The starting design is a nanobody (VHH) against a helix-turn-helix protein from Cyanobacteriota. All structures and binding effects described here are computed, not measured.

Target sequence: MGKAGQALKKVLETYEISQNQLAVIMQTARSNVHRWINETRDPTAEAVLEIRDGLERINPNAAKDFIKLYLGDSVEEY

Starting design: QVQLVESGGGLVQPGGSLRLSCAASGITSDSYVAGWYRQAPGKQRELVARSYGEDITKYADSVKGRFTISRDNDKSTVYLQMNSLKPEDTAVYYCNIRLLDFRRVRIIDSWGQGTQVTVSS

The two are predicted to dock like this:
């Protein structure tokens, strides 16, 4: 499971979004969402943006958390 | 560590109103999912209302139009406004908050200890 796939999995669980719900909103095959979450290869950079956009249409907080978790090197700050 | 303290329960006559509060500590983000659940004697705990943020909400059919979940992010507090209360609303009400811990990449799912609501003459 790659870093973006891991982030997506956590966000879907946190916000109670199903893989099918996301796939429908993104107009992509359900198997693509399953592959992103369960395989070792991460989505392409373009697919990451499409995932964010799909999450945004469902819940803007989910999209924000996905990007923050994926890029999350700055979660603590002094 | 997220800690939740419910308040606002009590005894009220049918048709009355109550406002439940859930004060949360240890929350560092506005991106959390909150909910109110209830459990009547001899029954299983059931969802009453859930707030996913961004005014995205879900309600049990039995409370739609009477109950409203809301939040004040400045105070890290979640509310349940209960209007037109009925005897069947009598239960212990529990607050639940779910959020991501970005440092540890894990889900935190926290519950309060509950507050009693009793609707009777």
């Amino acid at each position: 499971m790659g870093k973006a796939g891991q982030a997506l999995k956590k966000v879907l669980e946190t916000y109670e979004i199903s893989q099918n719900q996301l796939a429908v909103i993104m107009q992509t095959a359900r198997s693509n969402v399953h592959r992103w979450i369960n395989e070792t290869r991460d989505p392409t950079a373009e697919a990451v943006l499409e995932i964010r956009d799909g999450l945004e249409r469902i819940n803007p907080n989910a999209a924000k958390d996905f990007i923050k978790l994926y890029l999350g090197d700055s979660v603590e700050e002094y | 560590q997220v800690q939740l303290v419910e308040s606002g329960g009590g005894l009220v006559q049918p048709g009355g109103s109550l406002r439940l509060s859930c004060a949360a500590s240890g929350i560092t983000s506005d991106s959390y999912v909150a909910g109110w659940y209830r459990q009547a004697p001899g029954k299983q705990r059931e969802l009453v209302a859930r707030s996913y943020g961004e005014d995205i909400t879900k309600y049990a059919d039995s409370v739609k139009g009477r109950f409203t979940i809301s939040r004040d992010n400045d105070k890290s507090t979640v509310y349940l406004q209960m209007n037109s209360l009925k005897p069947e609303d009598t239960a212990v009400y529990y607050c639940n908050i779910r959020l991501l811990d970005f440092r540890r990449v894990r889900i935190i799912d926290s519950w309060g200890q509950g507050t009693q609501v009793t609707v009777s003459s």

Numbering is sequential along each chain, not by an antibody scheme. The binder's CDR3 lies across the target's helices, with L100, F102, V105 and I107 covering a patch formed by target K10, E13, T14, D65, K68 and L69. Binder R50 and R98 form salt bridges with E16, in a target loop. In CDR2, Y52 touches target Y15 and E16, while E54 and I56 rest on target P60 and N59. In CDR1, S31 meets target N61 and V33 meets target Y15. Each mutant is made from, and compared with, the working design, meaning the best so far.

## Mutant 1: L100P

The L100P mutant comes out with lower predicted affinity and is set aside. Proline keeps leucine's contacts with target T14, D65 and L69 but no longer packs against K10. Nearby, binder F102 loses target D65 and V105 loses target L69, although new backbone hydrogen bonds form to target K10. The rigid ring probably reshapes CDR3 at the expense of packing.

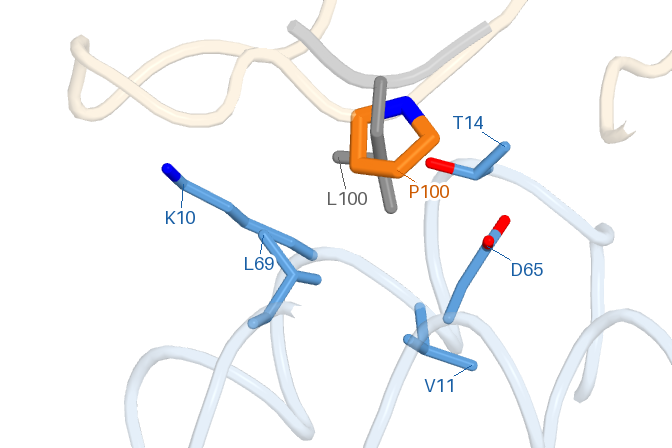
L100P beside target K10, T14, D65 and L69, with the old side chain in gray, the new one in orange and target residues in blue. Each close-up shows one of several predicted models, with close polar atoms joined by dashes; a bond that most other predictions lack is treated as absent in the text.

## Mutant 2: D30E/Y52R/I107K

Incorporating D30E/Y52R/I107K is predicted to reduce affinity sharply. Binder D30 only grazes target N61, but Y52 lies against target Y15 and E16, and I107 against target K10 and E13. The mutant cannot be placed reliably on the target, and no single substitution can be blamed.

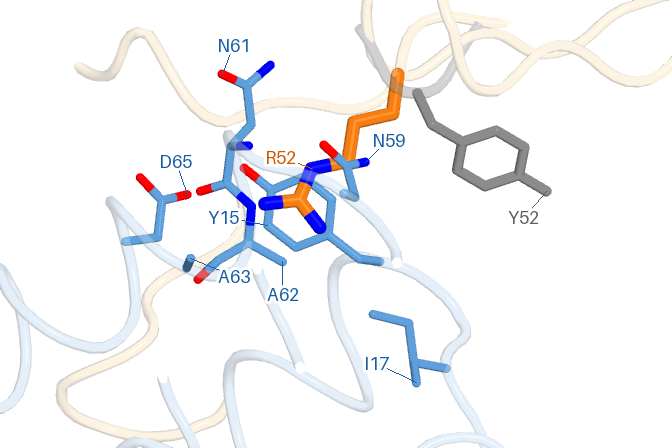
Y52R overlaid on the earlier design's pose, near target Y15, N59 and N61.

## Mutant 3: L100K

After L100K, predicted affinity for the target is much lower, and no trustworthy binding pose emerges. Lysine would bring a positive charge into the space leucine fills among target K10, T14, D65 and L69. Burying that charge beside K10 may cost more than D65 can repay.

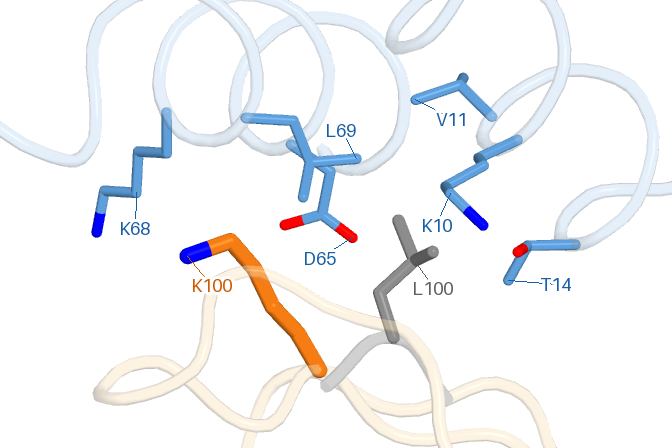
L100K with target K10, T14, D65 and L69.

## Mutant 4: G53S

G53S registers a steep fall in predicted affinity, with no dependable model of the complex. This CDR2 glycine hardly reaches target N61, so contacts do not explain the result. The loop may need a backbone shape or a clearance that glycine allows.

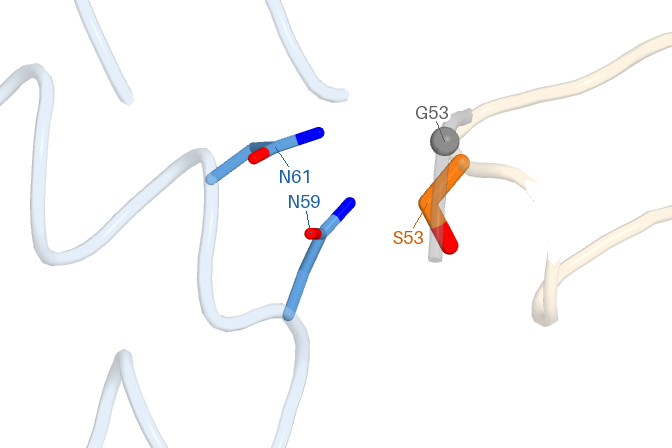
G53S overlaid on the earlier design's pose, beside target N59 and N61.

## Mutant 5: R98H

Incorporating R98H is expected to reduce affinity. At the base of CDR3, arginine pairs with target E16, hydrogen-bonds to the E13 backbone and packs against T14. Histidine manages only a hydrogen bond to E16, suggesting that the site needs arginine's reach and charge.

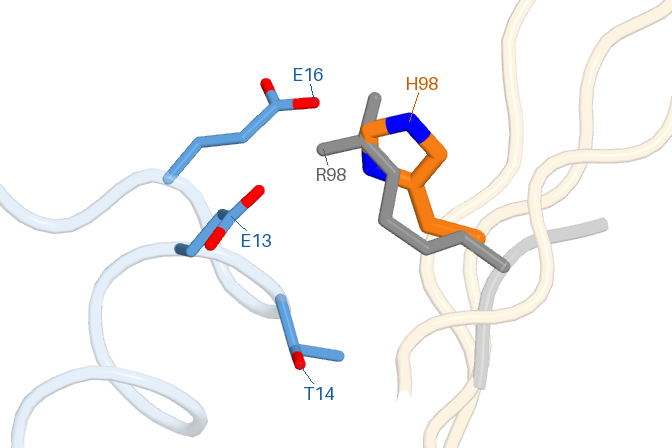
R98H with target E13, T14 and E16.

## Mutant 6: S31T

After S31T, predicted affinity is higher, and this becomes the working design. Serine merely rests on target N61. Threonine keeps that contact, packs against and hydrogen-bonds to target D65, and adds a backbone hydrogen bond with target Y15. Binder V33 also reaches target T14. The added methyl group plausibly fills space and orients the hydroxyl.

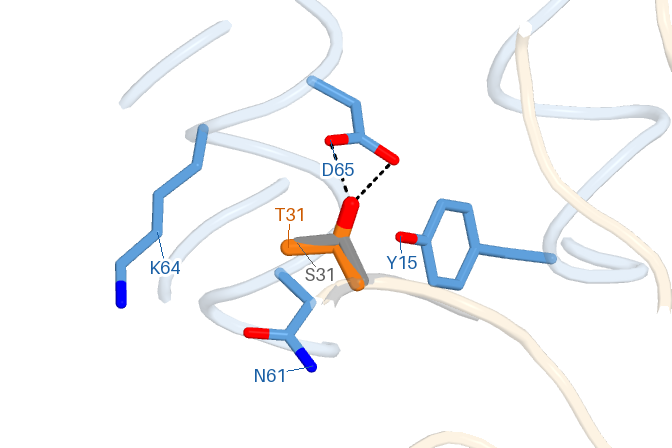
S31T with target Y15, N61, K64 and D65.

## Mutant 7: Y52N/E54N/I107L

Y52N/E54N/I107L shows a large drop in predicted affinity. Binder N52 keeps the backbone hydrogen bond to target N59 but gives up tyrosine's contacts with Y15 and E16. Binder N54 gains hydrogen bonds to target N59 and N61, and L107 trades target K10 for T14. Losing the aromatic ring is a plausible cause, though this combination cannot isolate it.

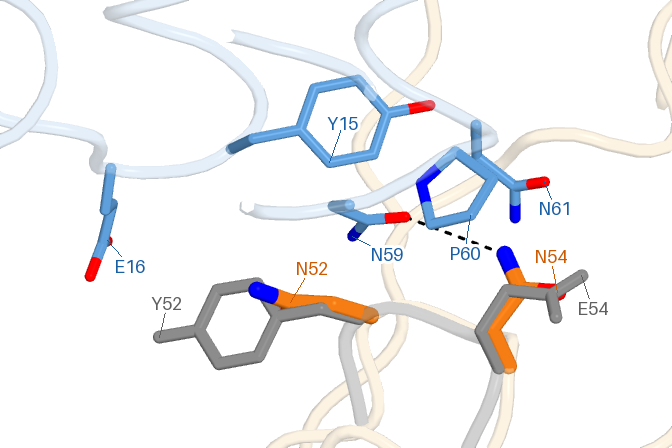
Y52N and E54N with target Y15, E16, N59, P60 and N61.

## Mutant 8: V105Q

Incorporating V105Q is predicted to boost affinity, and it joins S31T in the working design. Valine in this CDR3 position touches target Q6 and L69. Glutamine leaves Q6 but still packs on L69 and now hydrogen-bonds to its backbone. The longer side chain seems to suit a spot offering both a greasy surface and a polar partner.

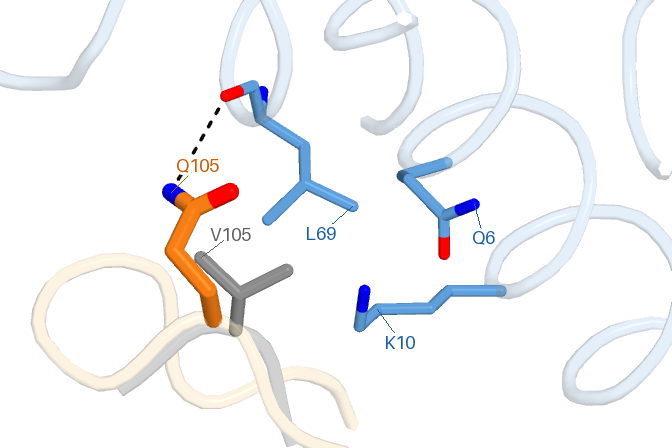
V105Q with target Q6, K10 and L69.

## Mutant 9: I107E

After I107E, modelled affinity is lower, so isoleucine stays. Glutamate abandons the packing against target K10 and E13 and hydrogen-bonds to T14 instead. Contacts gained elsewhere do not make up for it. Isoleucine probably suits the nonpolar stems of K10 and E13, whereas an acid may be repelled by E13.

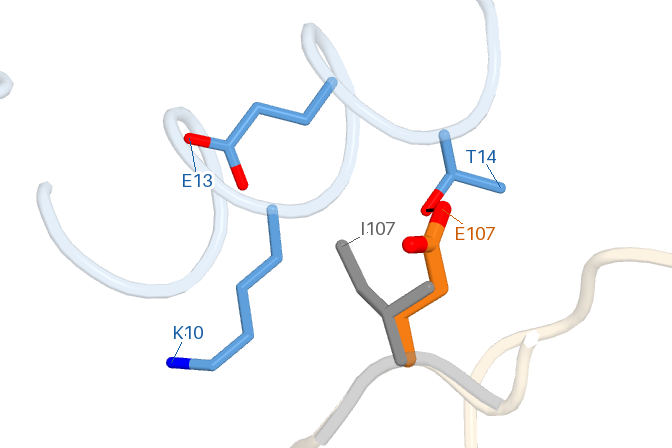
I107E with target K10, E13 and T14.

## Mutant 10: R106L

R106L leaves predicted affinity about level and is not kept. Arginine and leucine alike only brush target K10, so this CDR3 side chain appears to contribute little.

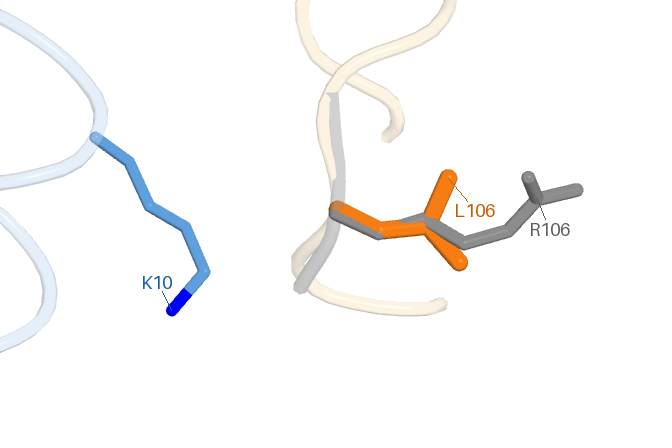
R106L near target K10.

## Mutant 11: Y52R

Incorporating Y52R is expected to reduce affinity. Arginine forms a salt bridge with target E16 and retains the backbone bond to N59, but the packing on Y15 disappears, and binder E54 comes off target P60. With binder R50 and R98 already serving E16, another charge apparently cannot replace the ring.

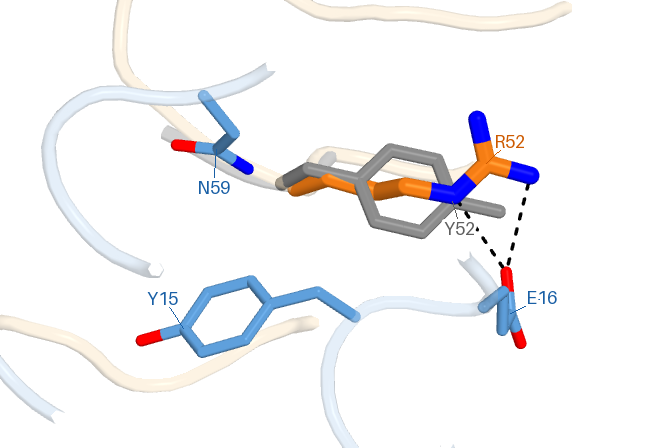
Y52R with target Y15, E16 and N59.

## Mutant 12: L100W

After L100W, predicted affinity is far lower. Leucine in the working design touches target D65 and L69; tryptophan touches K10 and L69. Farther off, binder V33, Y52 and E54 lose their packing on target T14, Y15 and P60, respectively. The bulky indole likely props the interface open.

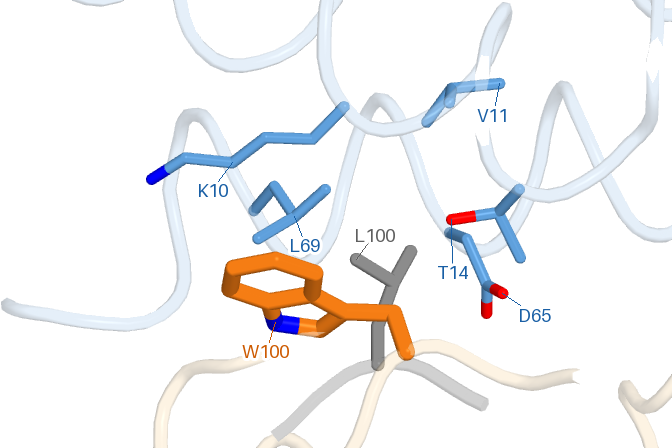
L100W with target K10, V11, T14, D65 and L69.

## Mutant 13: F102Y

F102Y reads as essentially unchanged in predicted affinity, and phenylalanine stays. Both rings lie against target D65, K68 and L69. Tyrosine adds a hydrogen bond to D65, which may only offset the water its hydroxyl gives up.

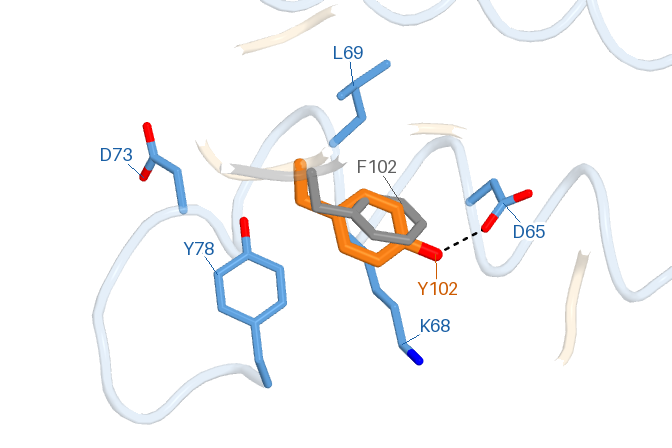
F102Y with target D65, K68 and L69.

## Mutant 14: T31A/Y52P/Q105V

Incorporating T31A/Y52P/Q105V is predicted to reduce affinity greatly. Binder A31 cannot hydrogen-bond to target D65, P52 loses target Y15 and E16, and V105 drops the bond to the target's L69 backbone. Backbone bonds from positions 31 and 52 survive, but packing thins elsewhere. The damage cannot be divided among the substitutions.

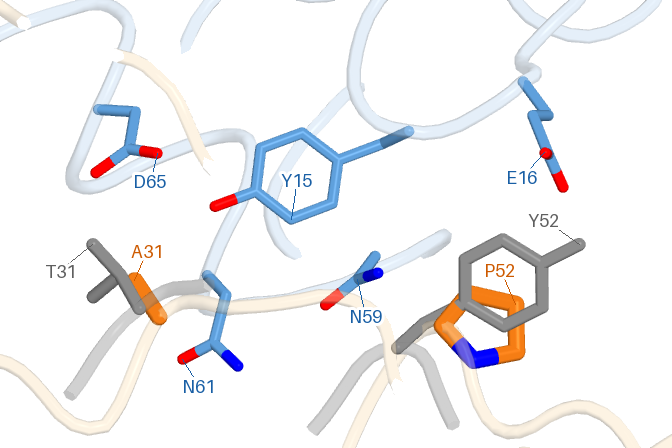
T31A and Y52P with target Y15, E16, N59, N61 and D65.

## Mutant 15: R50I/E54N/L100H

After R50I/E54N/L100H, predicted affinity is higher, and all three enter the working design. Binder I50 gives up the salt bridge to target E16, while N54 stays on target P60 and adds hydrogen bonds to N59 and N61. Binder H100 extends leucine's packing on target D65 and L69 to K10, V11 and T14, and hydrogen-bonds to T14 and D65.

A compact, largely neutral ring may fit where proline, lysine and tryptophan do not. Still, none of these substitutions is tested alone, and E54N also appears in the unfavorable mutant 7, so the credit belongs to the set.

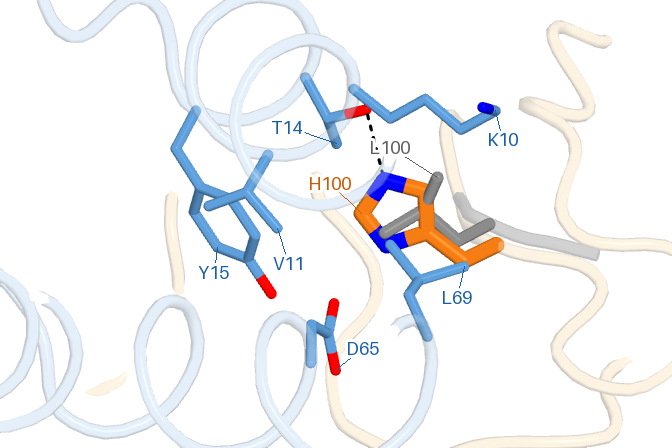
L100H with target K10, V11, T14, D65 and L69.

## Mutant 16: I107P

I107P gives a large decline in predicted affinity. Isoleucine's packing on target K10 and E13 is gone, and proline makes no lasting contact. Binder H100 also loses target V11 and its hydrogen bond to D65, suggesting that the disturbance spreads through CDR3.

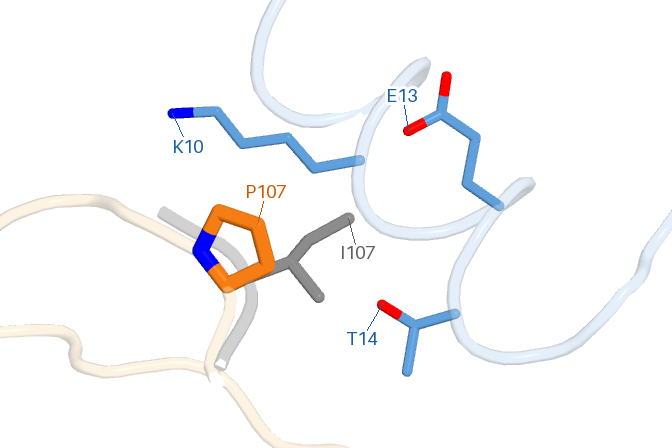
I107P with target K10, E13 and T14.

## Mutant 17: Y52F

Incorporating Y52F is not expected to alter affinity appreciably, and tyrosine is retained. Phenylalanine preserves the packing on target Y15 and E16 and the backbone bond to N59. The hydroxyl's bond to E16 is lost, while binder K58 picks up a salt bridge there. The ring seems to matter more than the hydroxyl.

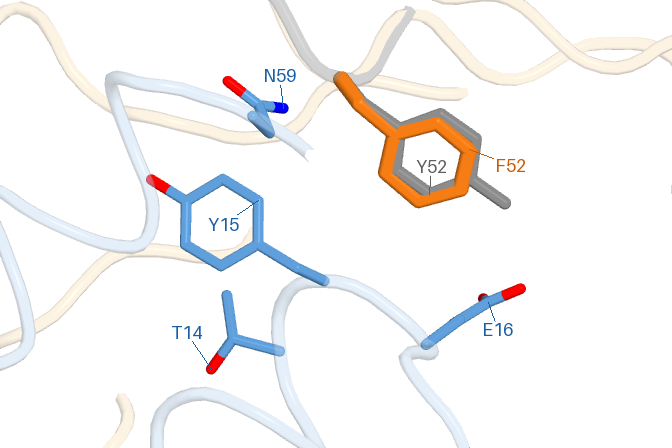
Y52F with target T14, Y15, E16 and N59.

## Mutant 18: F102R

After F102R, predicted affinity is much lower, and the binder has no credible pose. Arginine removes the ring lying on target D65, K68 and L69 and would put a positive charge near K68. Given that tyrosine is tolerated, the site probably favors an uncharged aromatic face.

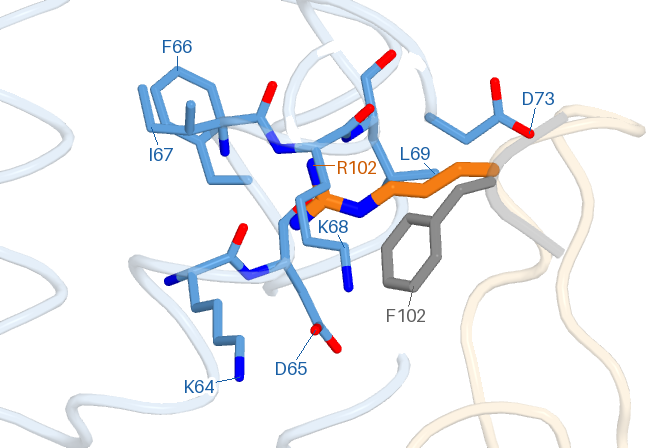
F102R overlaid on the earlier design's pose, near target K64, D65, K68 and L69.

## The resulting design and what the target favors

The best design overall is mutant 15, carrying S31T/R50I/E54N/L100H/V105Q. Its complex is modelled with confidence, and its predicted affinity is far above that of the start.

Final design: QVQLVESGGGLVQPGGSLRLSCAASGITSDTYVAGWYRQAPGKQRELVAISYGNDITKYADSVKGRFTISRDNDKSTVYLQMNSLKPEDTAVYYCNIRLHDFRRQRIIDSWGQGTQVTVSS

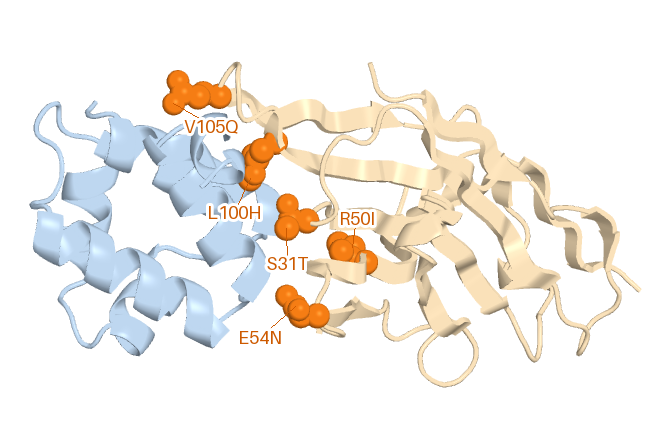
The whole final complex, with the target in pale blue, the binder in pale orange and side chains that differ from the start as orange spheres.

The predictions favor a binder that covers the target's helical patch with uncharged side chains. Binder position 100 suits a medium-sized residue, leucine or, alongside R50I/E54N, histidine. Position 102 favors an aromatic ring against target D65, K68 and L69, and 107 favors isoleucine against target K10 and E13. Polar groups help where packing is preserved, as with binder T31 bonding to target D65 and Q105 to the target's L69 backbone.

At the target's Y15 and E16, the predictions favor an aromatic ring at binder position 52 and arginine at 98, while the salt bridge from 50 can be spared in the final combination. Glycine is best kept at 53. The substitutions to avoid are proline at 100 or 107, tryptophan at 100, and charged replacements like those tried at 52, 100, 102 and 107, even when they bring a new salt bridge or hydrogen bond.